# Nanobody substitutions at the interface with ribosomal protein L29

The target was bacterial 50S ribosomal protein L29: MAEELEHRLADDDAALTLDDVIGLLEGEIERLKTALQTYRLLDHPRKAEIIRWHVRNLDARQDRLDELRAMLLARRDVH

The starting nanobody, numbered sequentially along its chain, was: QVQLQESGGGLVQAGGSLRLSCAASGRTLSSYAIGWFRQAPGKEREFVATVNWSDGSTVYADFVKGRFTLSRDNAKNMVYLQMNSLKPEDTAVYYCGAARKWGRSPSADEVVYWGQGTQVTVSS

Predicted complex (target, then binder):
């Protein structure tokens, strides 16, 4: 998804901006954070497994967000 | 990704001291809390202490407050655990771990990257 959106953003076409993609990813991260907080508070038989899944997915998405933010800053610094 | 390398483990007599070191590398360390966990034989890995890389705030497990001190060298990307007044019960493999700051819980289940561990043995 992010690679495809990066490809589309190389053009001046108005499908999605880099800012738009960053915003969508921020939303996904916030939903996962909310779910994580819920499972921290529950007494669930698979709590540890669910927490590990969420934190690994959050880590991957945060890495991608950091890459996209760096690309945005590099474009602004050039201009 | 974050890469972690522990050092400083060894054999020490009860009442003695050791200093563990963790070298951290990777991009955006400021997004992480980095710290120490330990695992005794037959037990689950348990939280010892972490530092939030961005602001330097620390959290300690109740069992180690007053005996262990966590510090960091921000310029060298090092985290240190000074362990004083060591007891045989402190015998374990000590692991450096990194977790994103998604909340305030420093449980082992929230660690994403682990070092290889360093053995600490406290003899009576």
């Amino acid at each position: 998804m992010a690679e495809e959106l990066e490809h589309r953003l190389a053009d001046d076409d108005a499908a999605l901006t880099l800012d738009d993609v960053i915003g969508l990813l921020e939303g996904e991260i916030e939903r996962l954070k909310t779910a994580l907080q819920t499972y921290r508070l529950l007494d669930h038989p698979r709590k540890a497994e669910i927490i590990r899944w969420h934190v690994r997915n959050l880590d991957a998405r945060q890495d991608r967000l950091d890459e996209l933010r760096a690309m945005l800053l590099a474009r602004r610094d050039v201009h | 990704q974050v890469q972690l390398q522990e050092s400083g483990g060894g054999l020490v007599q009860a009442g003695g001291s050791l200093r563990l070191s963790c070298a951290a590398s990777g991009r955006t360390l400021s997004s992480y809390a980095i710290g120490w966990f330990r695992q005794a034989p037959g037990k689950e890995r348990e939280f010892v202490a972490t530092v939030n890389w961005s602001d330097g705030s620390t959290v300690y497990a109740d069992f180690v407050k007053g005996r262990f001190t966590l510090s960091r060298d921000n310029a060298k990307n090092m985290v240190y655990l000074q362990m004083n007044s060591l007891k045989p019960e402190d015998t374990a493999v000590y692991y450096c771990g990194a977790a994103r700051k998604w909340g305030r819980s420093p449980s082992a289940d929230e660690v994403v990257y682990w070092g290889q561990g360093t053995q600490v043995t406290v003899s009576s």

All structures and binding effects described here were computed, not measured.

## 1. G103I, D109F and V112A

The first variant introduced G103I, D109F and V112A into the nanobody's CDR3, and predicted binding was greatly reduced relative to the starting design, which remained the baseline. No reliable pose was obtained. D109 had rested against target A48 and formed a salt bridge with target R52, which phenylalanine cannot do. Alanine also offered less surface than V112 had presented to target V55 and D59, while G103 had only grazed target R40.

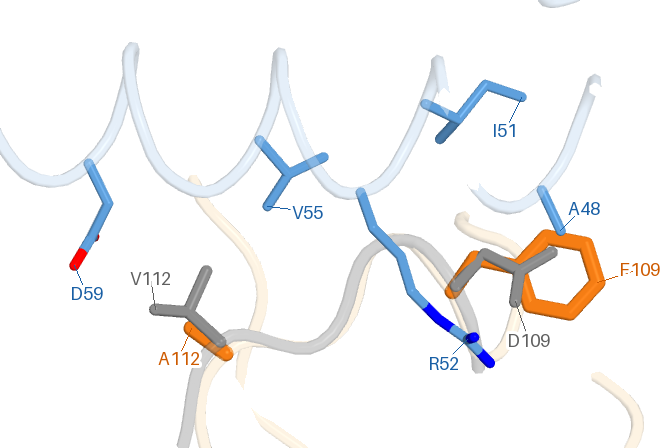
D109F and V112A near target A48, I51, R52, V55 and D59, with old side chains gray, new ones orange and target residues blue. Each close-up shows one of several predicted models, with close polar atoms joined by dashes; the discussion ignores those that don't recur across predictions.

## 2. Y32N, D109Q and E110W

Combining Y32N in CDR1 with D109Q and E110W in CDR3 was predicted to destabilize the complex severely. Y32 had hydrogen-bonded to target D59, while D109 and E110 had paired with target R52 and R40, respectively. Removing both negative charges offered a plausible explanation, although the variant could not be placed with any certainty.

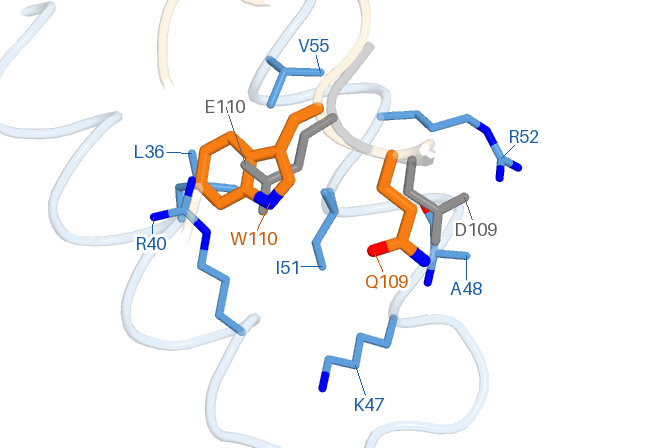
D109Q and E110W, overlaid on the baseline pose, near target R40, I51, R52 and V55.

## 3. S105V and Y113W

With the CDR3 substitutions S105V and Y113W, the nanobody was predicted to bind worse. Position 105 made no lasting contact as either residue. Y113 had lain against target D59 and hydrogen-bonded to it, whereas tryptophan, lacking the hydroxyl, scarcely reached it. Binder Y32 gained packing against that aspartate, but binder W102 lost its contacts with target K33, R40 and L58.

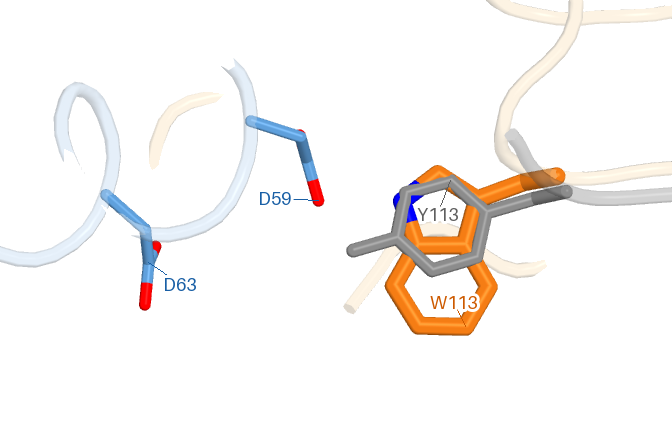
Y113W beside target D59 and D63.

## 4. T28N and Y113L

T28N in CDR1, together with Y113L, was expected to reduce affinity sharply. The variant had no dependable pose. T28 had merely brushed target D66, so the likelier cause was leucine's inability to reproduce the hydrogen bond from Y113 to target D59.

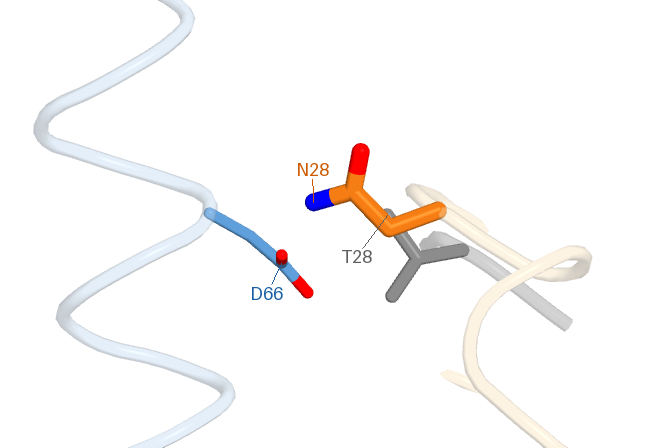
T28N beside target D66.

## 5. R100W and S105P

The CDR3 pair R100W and S105P was predicted to be highly damaging. R100 had formed salt bridges with target D59 and D63, hydrogen-bonded to the D59 backbone, and lain against D59 and Q62. Tryptophan brought no positive charge to this acidic patch, and proline may have constrained the loop. Without a trustworthy pose, neither explanation could be checked.

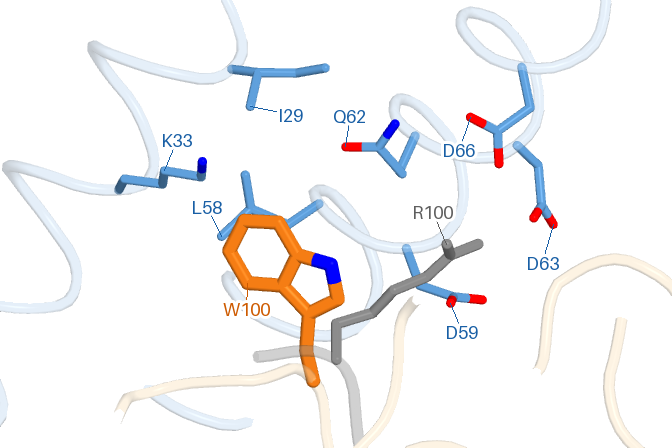
R100W, overlaid on the baseline pose, near target D59, Q62, D63 and D66.

## 6. D109W and Y113R

Predicted binding fell steeply with D109W and Y113R, and the binding geometry was left unresolved. Tryptophan removed the charge that had paired with target R52. Arginine could in principle have paired with target D59 in place of the tyrosine's hydrogen bond, but there was no sign of such compensation.

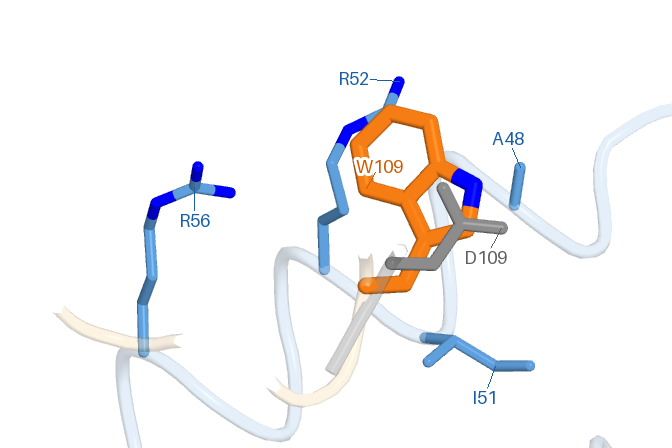
D109W, overlaid on the baseline pose, near target A48, I51, R52 and R56.

## 7. D109N and Y113L

A variant carrying D109N and Y113L was predicted to bind far worse. Asparagine preserved the size of aspartate but not the charge facing target R52, and leucine again could not hydrogen-bond to target D59. No credible pose emerged, and because Y113L had already accompanied a large loss, the cost of D109N itself remained unknown.

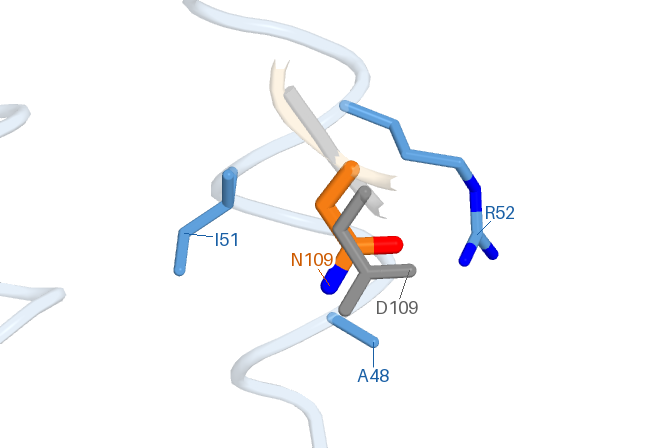
D109N, overlaid on the baseline pose, near target A48, I51 and R52.

## 8. T28V and R100S

Substituting T28V and R100S was predicted to destabilize the complex greatly, leaving its arrangement uncertain. Valine changed little in shape at the marginal contact with target D66. Serine, however, had neither the reach nor the charge with which R100 had engaged target D59 and D63, making it the more probable cause.

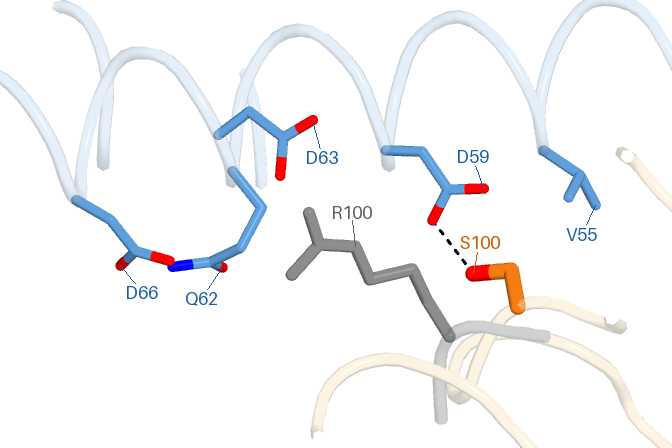
R100S near target D59, Q62, D63 and D66.

## 9. T28H, R100Y and V111G

T28H, R100Y and the CDR3 substitution V111G were together expected to reduce affinity drastically. No placement was convincing. T28 and V111 had only skimmed target D66 and R56, respectively. Tyrosine can donate a hydrogen bond but cannot replace the salt bridges of R100, which again pointed to a need for positive charge there.

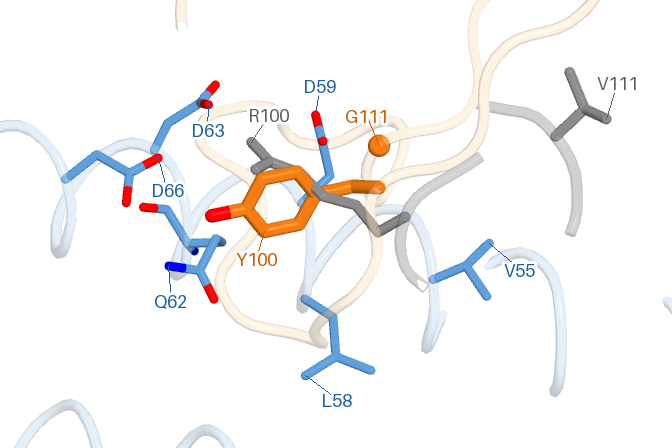
R100Y and V111G, overlaid on the baseline pose, near target V55, D59, Q62 and D63.

## 10. R27S, S105K and D109Q

For R27S in CDR1, combined with S105K and D109Q, predicted binding was much reduced. The substitutions removed the charges that had linked R27 to target E67 and D109 to target R52, and added a lysine where serine had made no persistent contact. The pose was too uncertain to distinguish these effects.

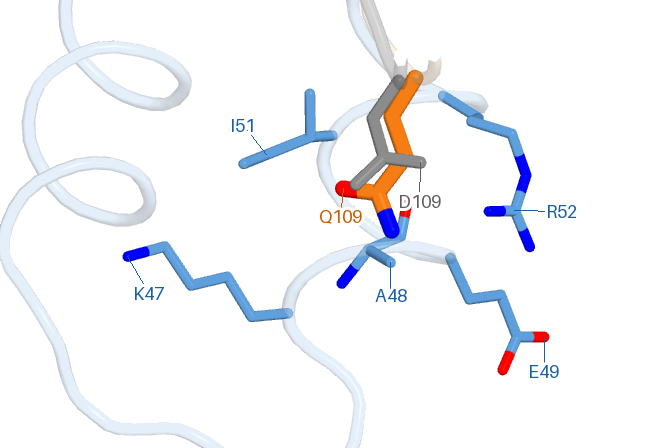
D109Q, overlaid on the baseline pose, near target A48, I51 and R52.

## 11. T28S and R104S

T28S and the CDR3 substitution R104S were predicted to be advantageous, and this variant became the baseline. The contacts did not explain the gain: position 28 still only grazed target D66, and position 104 had no stable partner before or after.

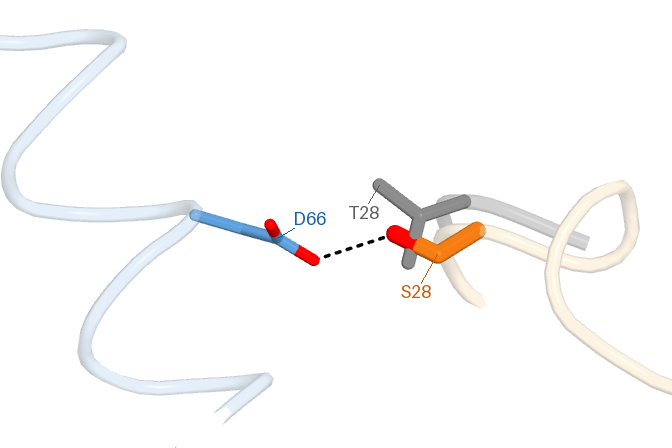
T28S beside target D66.

## 12. R27K, Y32F and E110V

Against the new baseline, R27K, Y32F and E110V were predicted to destabilize the complex. R27 had no steady partner in this baseline, whereas lysine formed salt bridges with target D59 and D63. Phenylalanine, however, lost the hydrogen bond from Y32 to target D59. Valine merely rested against target R40, giving up the salt bridge of E110 and its packing with target I51 and V55.

Binder S107 gained a hydrogen bond to target R40, and binder D109 left target A48 and R52 to pair with R40 as well. The new interactions apparently did not make up for the old ones.

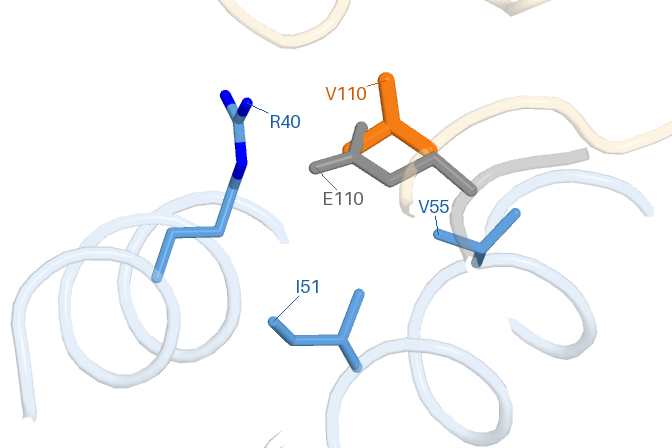
E110V near target R40, I51 and V55.

## 13. R27L and Y32N

The CDR1 substitutions R27L and Y32N were predicted to be severely damaging, and no reliable complex was modelled. Since R27 had no lasting contact to lose, Y32N was the stronger suspect. Asparagine is polar, but may have been too short to reach target D59 as tyrosine had.

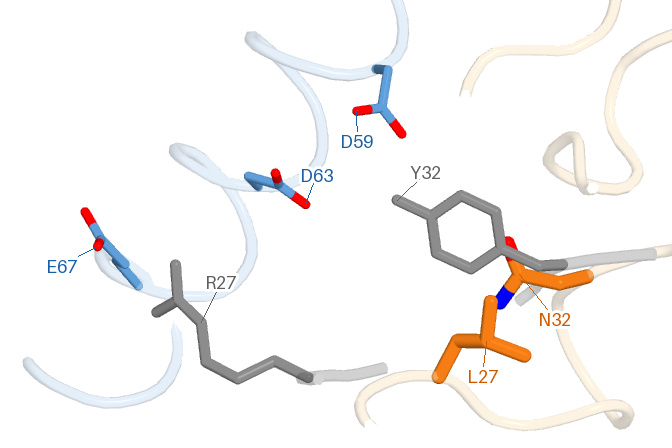
Y32N and R27L near target D59, D63 and E67.

## 14. Y32L and W102Y

With Y32L and the CDR3 substitution W102Y, the nanobody was predicted to bind much worse. Leucine could not hydrogen-bond to target D59. W102 had lain against target K33 and L58, with its backbone bonded to target R40, and the smaller tyrosine might have covered that surface less well. The pose was too poorly defined to tell.

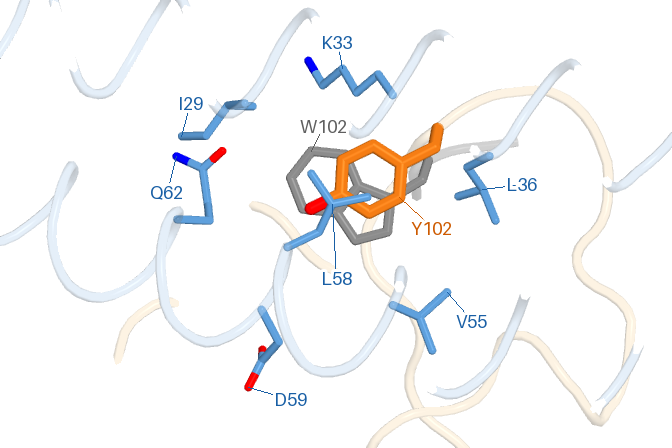
W102Y near target K33, L36, L58 and Q62.

## 15. R27H, K101N and E110D

Predicted binding improved with R27H and the CDR3 substitutions K101N and E110D, all of which entered the baseline. Position 27 remained without a steady partner. Unlike the lysine it replaced, N101 engaged the target, resting on L58 and bonding through its backbone to R40. D110 kept the salt bridge with target R40 but lost the packing against I51 and V55.

Binder D109 gained packing with target R52, while binder W102 lost it with target K33 and L58, as did binder Y113 with target D59. Removing a positive charge near target K33 and R40 may have helped, although no variant tested K101N alone.

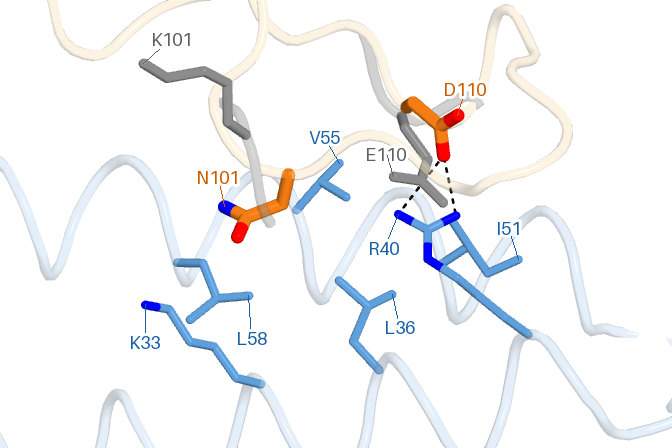
E110D and K101N near target K33, R40, I51, V55 and L58.

## 16. S28Y and R100L

S28Y and R100L were expected to reduce affinity greatly, and the variant had no well-defined pose. S28 had hardly touched target D66, but R100 had still been paired with target D59 and D63 and had rested against Q62. Like tryptophan, serine and tyrosine before it, leucine left that acidic patch without the arginine's charge.

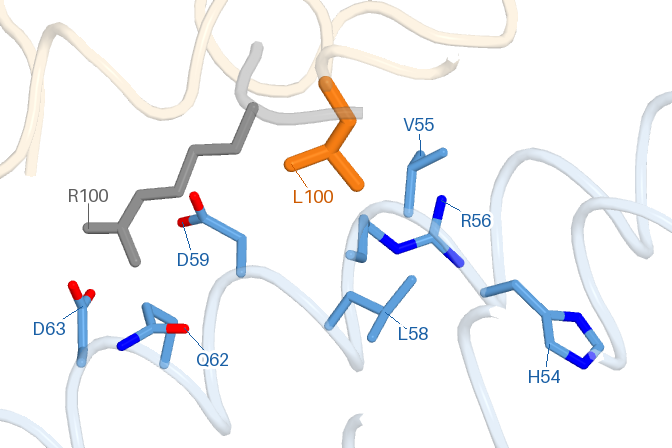
R100L, overlaid on the baseline pose, near target D59, Q62 and D63.

## 17. Y32F and Y113N

Replacing two tyrosines through Y32F and Y113N reduced predicted binding. Both had hydrogen-bonded to target D59, and Y32 had also lain against it. F32 made only a glancing contact and N113 no persistent one, suggesting that this aspartate was best served by a hydroxyl held out on an aromatic ring.

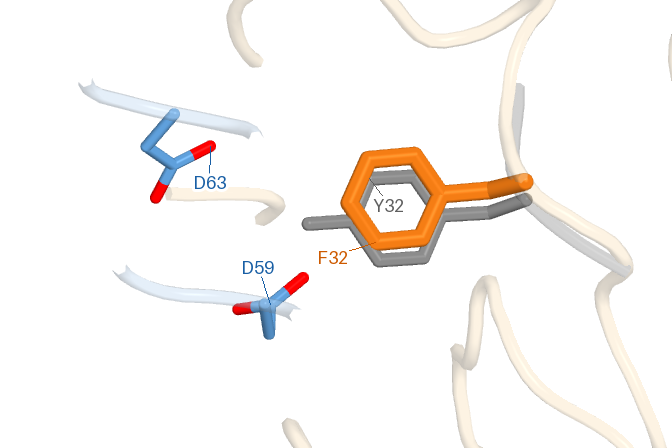
Y32F beside target D59 and D63.

## 18. G103K and D109E

G103K and D109E were predicted to be damaging. Where glycine had only brushed target R40, lysine pressed against it, bringing like charges together. E109 lay against target I51 and R52 but lost the A48 contact and the R52 salt bridge, so negative charge alone seemed insufficient at this position.

Binder R100 gained contacts with target D59, and binder W102 with target K33. Meanwhile, binder N101 lost its hold on target R40 and L58, and binder Y32 its packing with target D59.

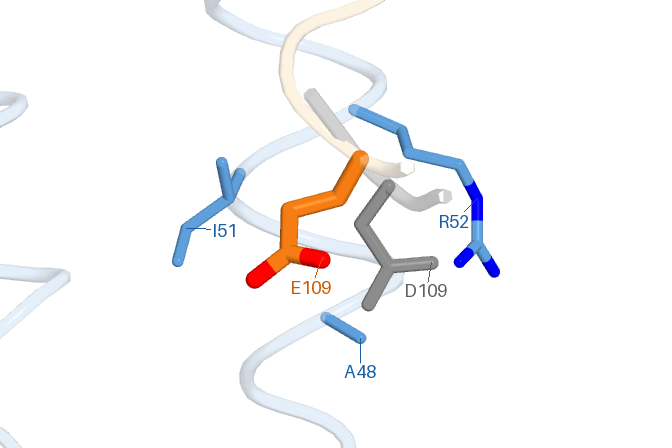
D109E near target A48, I51 and R52.

## 19. A99G and N101F

The CDR3 substitutions A99G and N101F were predicted to stabilize the complex, and both were retained. F101 kept the backbone hydrogen bond to target R40 and the contact with L58, while extending its packing to K33 and D59. Its ring plausibly suited the leucine and the aliphatic stem of the lysine better than asparagine had.

Binder R100 also regained its hydrogen bond to the target D59 backbone. Position 99 had no steady contact as either residue, but glycine may have helped the loop adjust, so the gain could not be assigned to F101 alone.

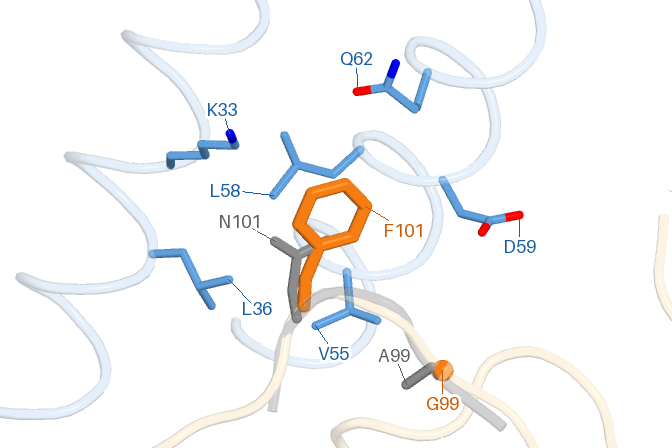
N101F and A99G near target K33, V55, L58 and D59.

## The resulting design and the target's preferences

Variant 19 was the best design overall, with a confidently modelled interface and predicted binding far better than at the start. It carried R27H, T28S, A99G, K101F, R104S and E110D.

Its sequence was: QVQLQESGGGLVQAGGSLRLSCAASGHSLSSYAIGWFRQAPGKEREFVATVNWSDGSTVYADFVKGRFTLSRDNAKNMVYLQMNSLKPEDTAVYYCGAGRFWGSSPSADDVVYWGQGTQVTVSS

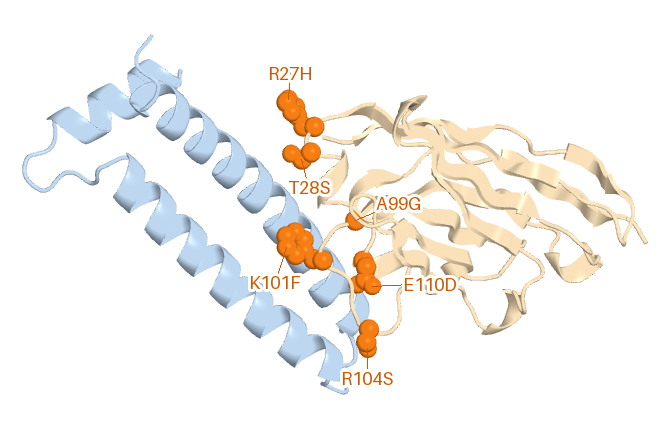
The whole final complex, with the target pale blue, the nanobody pale orange and side chains that differ from the start shown as orange spheres.

The predictions favored a binder that matched the charges along the target's helices, although every variant combined substitutions and individual preferences were therefore inferred. On the acidic side, they favored arginine at binder position 100, which finally paired with target D59, D63 and D66, and tyrosines at 32 and 113 to hydrogen-bond with target D59. On the basic side, they favored aspartate at binder position 109 for target R52 and an acidic residue at 110, aspartate in the best design, for target R40. Nonpolar packing came from binder F101 against target K33, L58 and D59, and binder V112 against target V55 and D59.

The predictions disfavored neutral residues at binder positions 100, 109 and 110, replacement of either tyrosine, and the pairing of a longer acid at 109 with a lysine at 103 beside target R40. Binder positions 27, 28, 99 and 104, which contributed little direct contact in the improved designs, offered more room for change.